Designing a minibinder against holo-[acyl-carrier-protein] synthase

This site on holo-[acyl-carrier-protein] synthase posed a problem of mixed chemistry. Aromatic and aliphatic side chains lay beside arginines, a lysine and a glutamate, so a binder had to cover nonpolar surface while accommodating charges of both signs. All the structures and binding effects here came from calculation, not experiment.

The target sequence was: MVYGIGCDLCSIARMEKSLLGPHGAVFARRVFGPAEQAALGLPLAEEEGTARRTAHTVASAAADFAAKEAFLKAAGTGLREPFSLCEIEAVRLPGGAPAYRFSGRSAQWVEARRLRAHLSLSHEDGMAMAYCILETET

The starting binder, of 66 residues, was: NSSKRYSVADLANLDLSSKKDRKKFKKIAKKIAKQRGDEELVDMVDDLDEDDIFQYKLIFYLLQGQ

In silico complex, binder last:
Amino acid sequence: MVYGIGCDLCSIARMEKSLLGPHGAVFARRVFGPAEQAALGLPLAEEEGTARRTAHTVASAAADFAAKEAFLKAAGTGLREPFSLCEIEAVRLPGGAPAYRFSGRSAQWVEARRLRAHLSLSHEDGMAMAYCILETET
Amino acid sequence: NSSKRYSVADLANLDLSSKKDRKKFKKIAKKIAKQRGDEELVDMVDDLDEDDIFQYKLIFYLLQGQ
């Protein structure tokens, strides 16, 4: 049974501003979990290689951020259940399919409700999109 | 006033489309970050682009998640 749904759009340019800005390292460490940071190569180094690699990282980070926001909307909790963004990770399974990974209090919240989270990602024309469906296991 | 303890709930009712409320947000958010000893977040709040609502939302999420 569907518990909730949510979607979000994240500007790739806005994500770039955050990641490359004066607080980019703090932003990266606090918003993205360890799996996301490893997969994306975050925080970005000043000596980062090609513009193409940086652009791909930024687009993927925008999609991962949209996934976190889509989950928050699907959960529908507002301040009542304060989530940490770094605990709501968007990962890629073997074969490339996106999936959620939860940790900490966010994992406990999902497990207590016996929810299964589904994730779909897309990006085009400077926007990343995420769709989240939360369904009860039973 | 300097002894008042602020919480994330004090930010929740602010209208981020209002320039007046964004100034109030920045003031309160800085006090919460200082109360927690979170110097990195204090610096992020100090450097907020006051016309960038995304940065305000981000600060709110970071405060809420602690």

Substitutions were made in the binder, each time on the best design so far, the incumbent.

The first design was D43Q/D47E/D52W. D43 had grazed the target's H23, D47 had packed and hydrogen-bonded against it, and D52 had paired with the target's K17. The substitutions sharply reduced predicted affinity. E47 kept the hydrogen bond but lost the packing, while W52 lay against the target's R14 and K17, perhaps a poor exchange for a salt bridge.

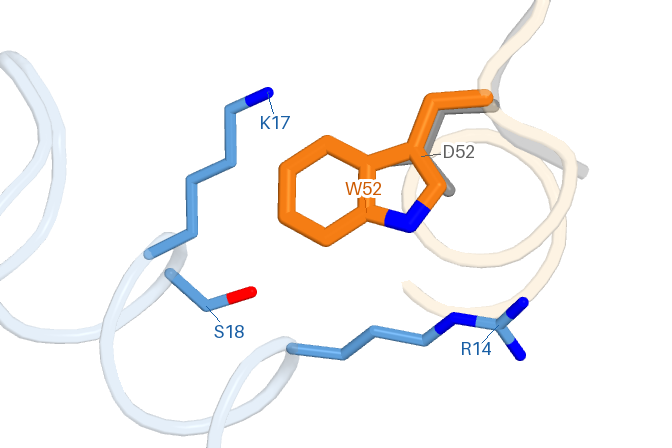
D52W, with the old side chain in gray, the new one in orange, and the target's R14, K17 and S18 in blue. Throughout, dashed lines are the polar contacts of just the one model drawn; the description keeps to bonds found in a majority of the models.

Next came K57R, at a lysine that formed a salt bridge with the target's E69. Predicted binding was preserved. Arginine made the same bridge, so either cation apparently served, and the incumbent stayed.

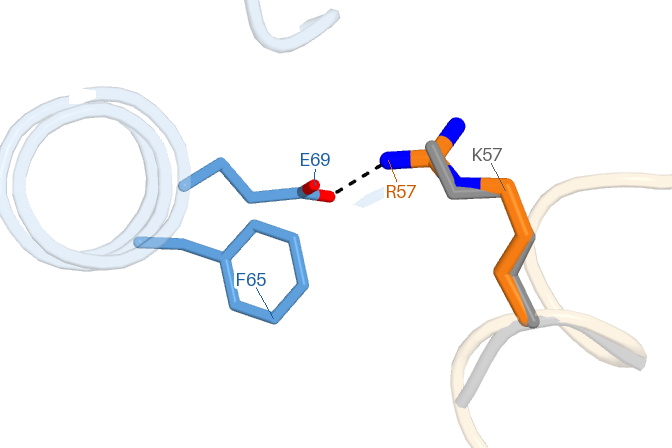
K57R beside the target's F65 and E69.

D43Q was then tried alone, at the edge of the target's H23. Engineered into the incumbent, it left modelled binding about the same and was not kept. Glutamine packed more closely on the histidine, to no evident benefit. That pointed to D47E, D52W or both for the earlier loss.

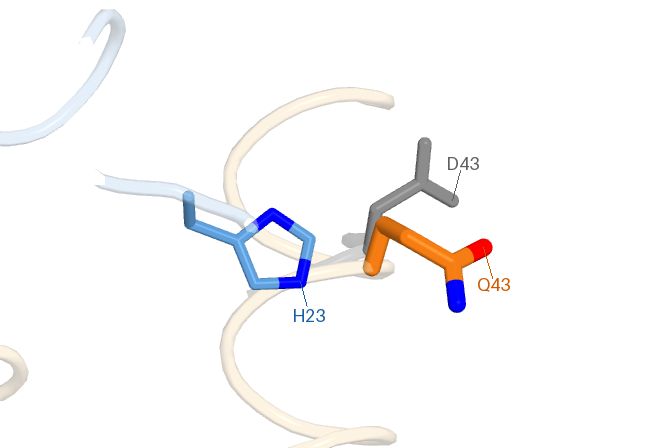
D43Q beside the target's H23.

In E40F/D47W/D49E/K57M, the original residues had all made polar contacts with the target: E40 with R29 and R30, D47 with H23, D49 with K17, and K57 with E69. The substitutions greatly reduced computed affinity. The binder shifted, and although F40 and W47 both packed around the target's H23, E49 and M57 found no steady partner. The added nonpolar contact probably could not repay so many lost salt bridges.

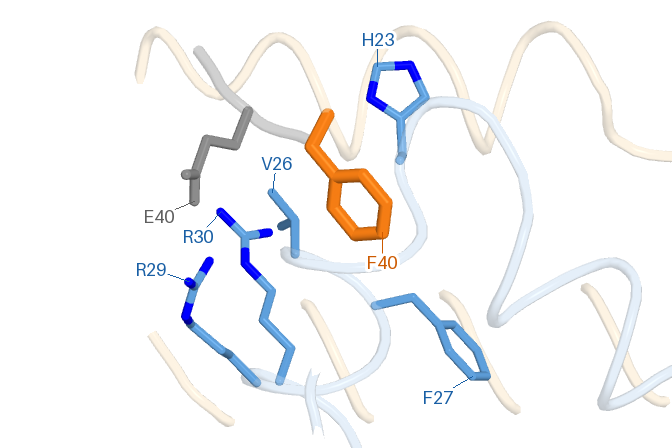
E40F among the target's H23, V26, F27, R29 and R30.

Then came D38Q/L41S/F60W/G65I. D38 had paired with the target's R30 and L41 had brushed it, while F60 rested on the target's L79 and the G65 backbone hydrogen-bonded to its S84. Predicted binding was greatly diminished. Q38 and S41 disengaged, W60 hardly reached the leucine, and I65 packed without the hydrogen bond. Any of these losses could have contributed.

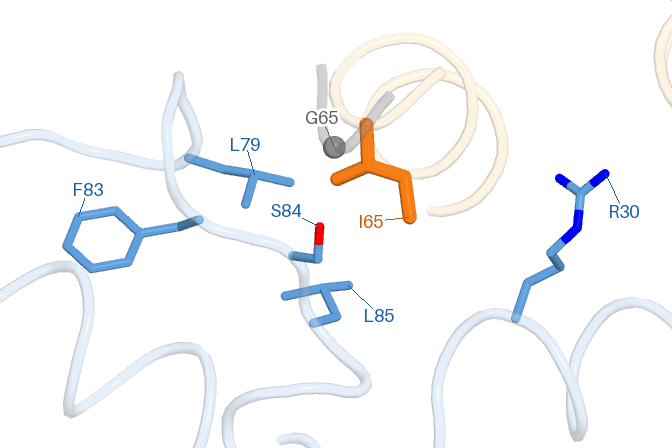
G65I near the target's R30, L79, F83, S84 and L85.

In N1Q/K24R/K31E/L58R, only L58 had steadily touched the target, at F27. Built into the incumbent, the mutations loosened modelled binding. R58 kept that contact and added a hydrogen bond to the target's S18. A large charged group may have suited this nonpolar spot poorly, though the distant substitutions could also have mattered.

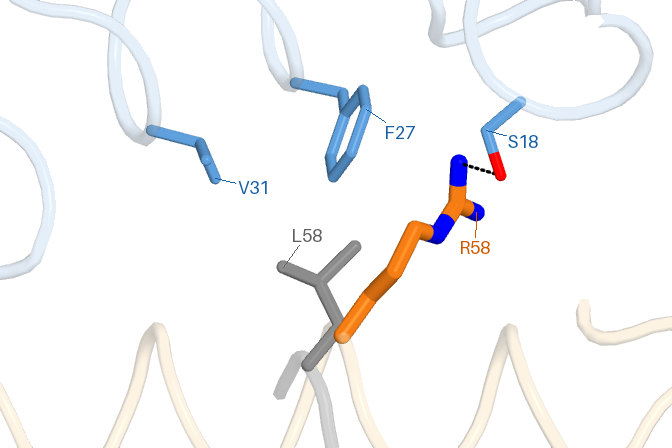
L58R with the target's S18, F27 and V31.

D47I/F54H/F60S/L62D altered four contacts with the target: D47 on H23, F54 on R14 and F65, F60 on L79, and L62 on R30. The substitutions markedly reduced predicted affinity. I47 could not hydrogen-bond, H54 kept the same neighbors with a more polar ring, and S60 fell nearly out of reach. D62 gained a salt bridge to the arginine, but that presumably did not offset making three nonpolar positions polar.

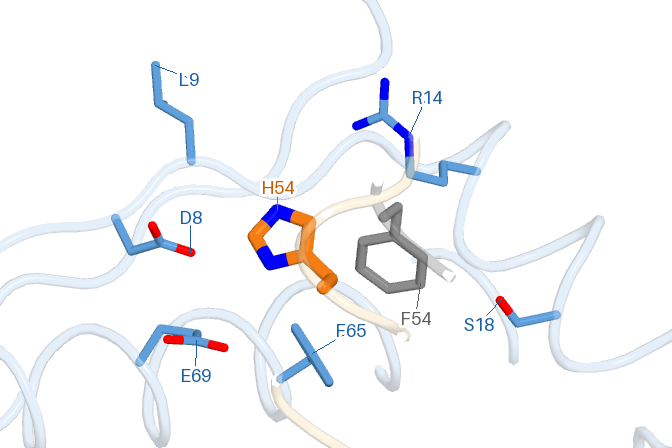
F54H amid the target's D8, L9, R14, S18, F65 and E69.

N13P changed a residue in the binder's first helix with no steady target contact. Computed binding was preserved. The proline also stayed clear of the target, and the incumbent stood.

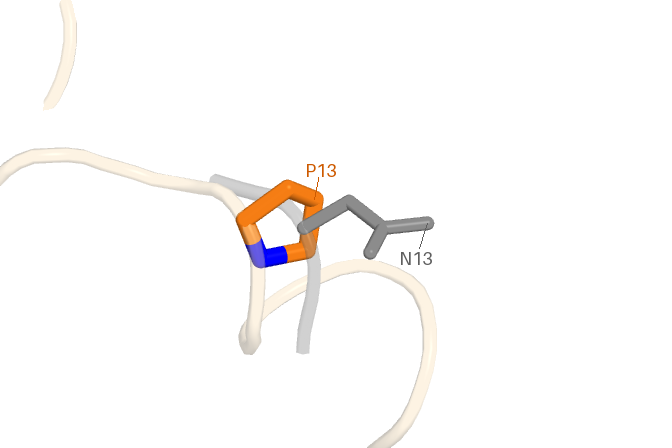
N13P, with no target residue close enough to draw.

In L41I/L62I/Q64A, L41 had skimmed the target's R30, L62 had packed on it, and Q64 had covered the target's L79 and P82. Engineered into the incumbent, the mutations tightened predicted binding, and all were carried forward. Both isoleucines packed on the arginine, I62 also reached the target's V31, and A64 largely withdrew. The binder's F54 gained the target's C10 and M15. Closer nonpolar packing was a plausible cause, though no single substitution could be credited.

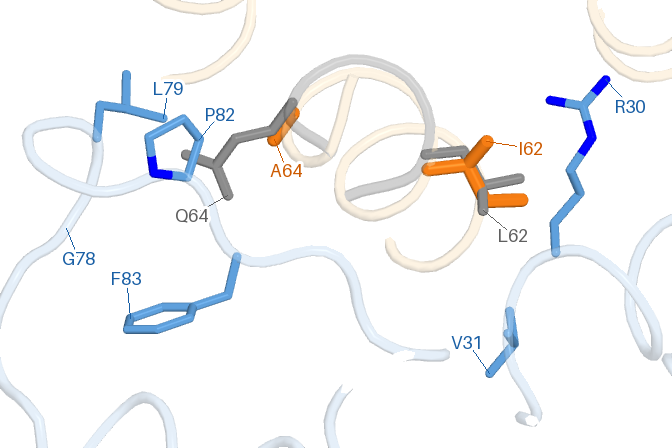
L62I and Q64A near the target's R30, V31, G78, L79, P82 and F83.

L58A shortened a side chain that now lay against the target's F27 and F65. The substitution enhanced predicted affinity and joined the incumbent. Alanine touched only the first of those rings, but the binder's F54 now reached it too, and the D43 backbone hydrogen-bonded to the target's H23. Removing bulk may have let the surfaces settle together.

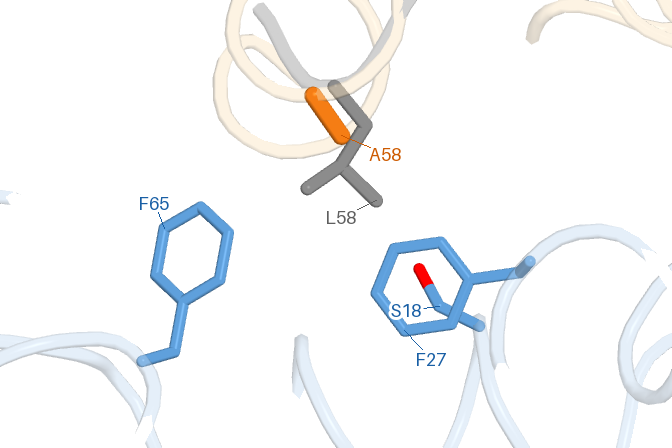
L58A with the target's S18, F27 and F65.

Next was D49T/Y61F/Q66M. D49 had paired with the target's K17, and Q66 had grazed its R30. Y61 had packed among the target's F65, E69, L72 and L85, hydrogen-bonding to the glutamate. Modelled binding was diminished. T49 lost its partner, F61 lost the hydrogen bond and the neighboring phenylalanine, and M66 remained marginal. These contacts did not single out a cause.

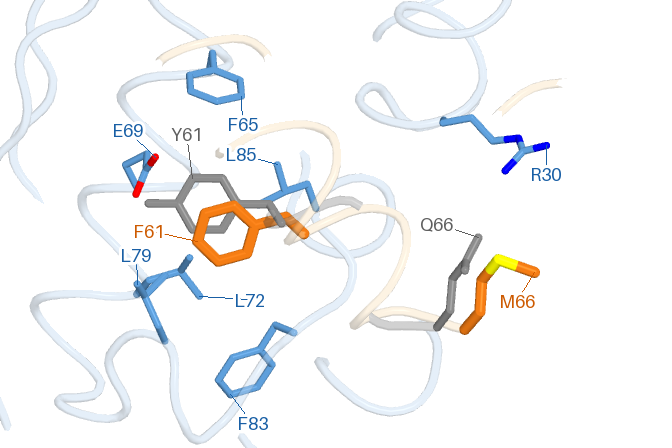
Y61F and Q66M with the target's R30, F65, E69, L72, L79, F83 and L85.

S2N lay near the binder's amino terminus, where serine had no lasting target contact. Introduced into the incumbent, it preserved predicted binding and was not kept. Asparagine likewise found no partner.

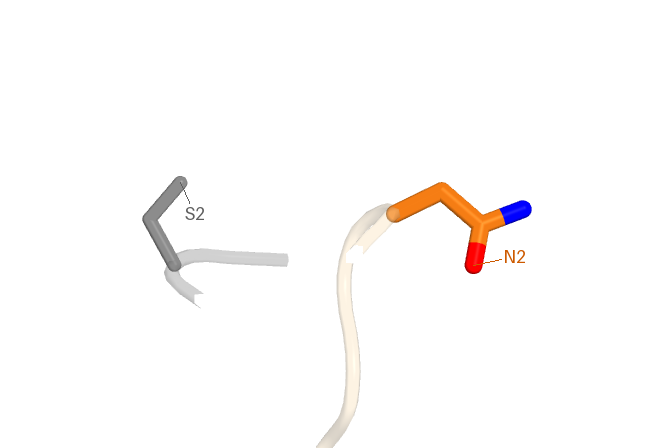
S2N, with the old binder laid onto the new pose and no target residue near enough to draw.

In E50P/I53P/A58V/Y61L, E50 had made no steady contact and I53 had brushed the target's R14. A58 had touched the target's F27, and Y61 had packed and hydrogen-bonded at its E69. The substitutions enhanced computed affinity, giving a new incumbent. V58 reached the target's F27 and F65, while L61 packed on its F65, E69 and L85 without a hydrogen bond. The prolines added no contacts, but may have stiffened the loop and the start of the binder's fourth helix, where D52 now packed on the target's R14.

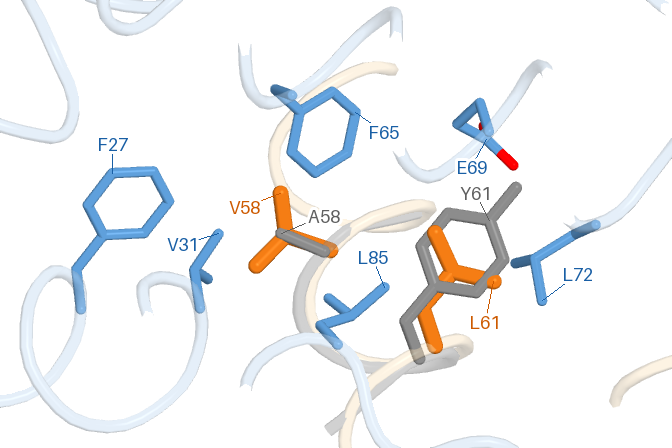
Y61L and A58V among the target's F27, V31, F65, E69, L72 and L85.

Then came I41W/D52Q/V58M/I62D. Both isoleucines had packed on the target's R30, D52 had paired with its R14, and V58 had sat against its F27 and F65. Predicted binding was greatly diminished. W41 and M58 touched more of the target and D62 formed a salt bridge, but Q52 disengaged and the binder's M44 and D49 lost contacts. The larger side chains may have crowded the interface.

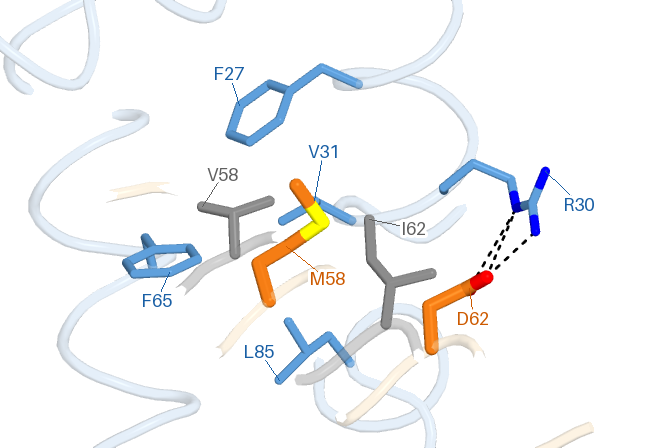
V58M and I62D with the target's F27, R30, V31, F65 and L85.

In N1G/D52N/A64Q, N1 had no steady partner, D52 was paired with the target's R14, and A64 skimmed its L79 and P82. Engineered into the incumbent, the mutations preserved modelled binding and were set aside. N52 kept its packing without the charge, the binder's D49 lost its salt bridge, and Q64 hydrogen-bonded to the backbone of the target's G78. Either those bridges mattered little or gains and losses cancelled.

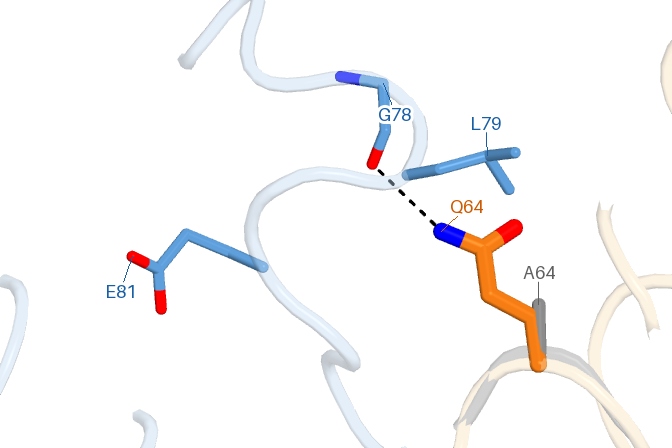
A64Q near the target's G78, L79 and E81.

L61Y restored tyrosine where leucine had packed on the target's F65, E69 and L85. The substitution was neutral with respect to predicted affinity, so leucine stayed. Tyrosine recovered the hydrogen bond and the target's L72, yet neither seemed necessary. The earlier gain therefore probably came from the substitutions accompanying Y61L.

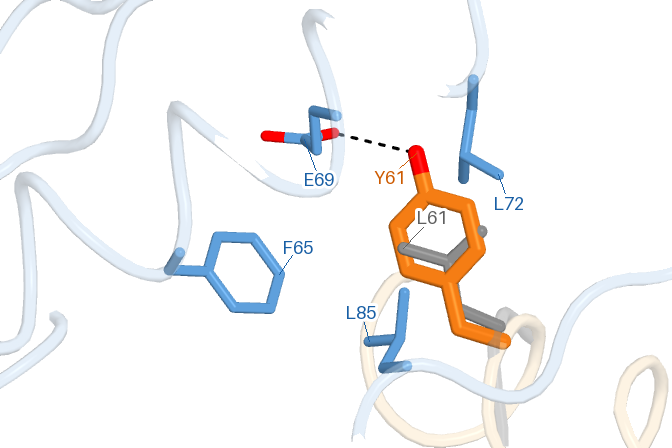
L61Y with the target's F65, E69, L72 and L85.

In V8I/E40K/D51E/F54K, V8 had touched the target's L79, E40 had bridged its R29 and R30, and the D51 backbone had hydrogen-bonded to its R14. F54 had nestled among the target's C10, R14, M15, F27 and F65. Computed binding was greatly diminished. I8 and E51 drew back, K40 lost both bridges, and K54 retained only the arginine. Placing cations beside arginines while giving up aromatic packing was the likely cost.

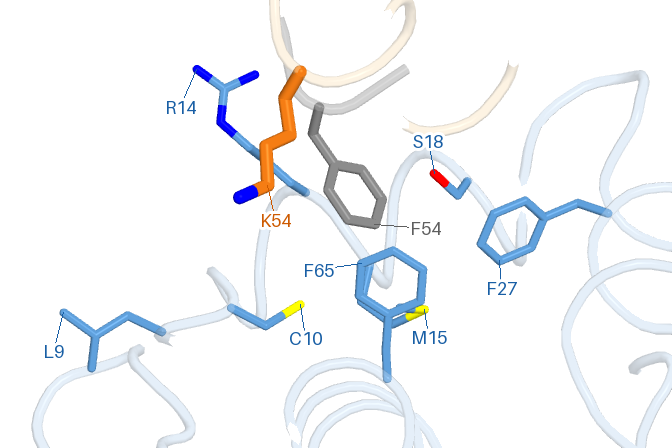
F54K amid the target's L9, C10, R14, M15, S18, F27 and F65.

The best design thus carried L41I/E50P/I53P/L58V/Y61L/L62I/Q64A. Its interface was modelled with confidence, and its predicted binding was far better than that of the start.

Its sequence was: NSSKRYSVADLANLDLSSKKDRKKFKKIAKKIAKQRGDEEIVDMVDDLDPDDPFQYKVIFLILAGQ

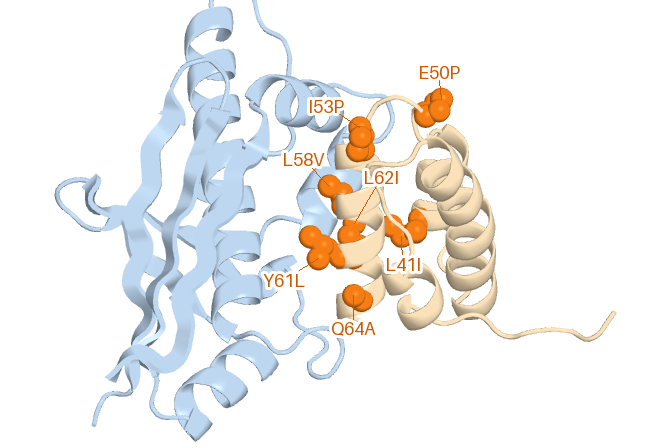
The final complex, with the target in pale blue, the binder in pale orange, and side chains that differ from the start as orange spheres.

The predictions favored a nonpolar core on the binder's fourth helix: phenylalanine at 54, a small alanine or valine at 58 against the target's F27, and leucine or tyrosine at 61. Nearby, they favored isoleucines at binder positions 41 and 62 along the target's R30, with M44 retained against the target's H23, V26 and F27.

Around that core they favored complementary polar groups: the binder's D38 and E40 facing the target's R29 and R30, D47 at its H23, and lysine or arginine at 57 facing its E69. Aspartates at binder positions 49 and 52 faced the target's K17 and R14, although those salt bridges appeared more negotiable.

The predictions disfavored designs with long side chains at binder position 58, polar ones at 54 or 62, or no acid at 40. Those warnings came from combined substitutions, so individual blame remained uncertain. Throughout, fit seemed to matter more than simply touching more of the target.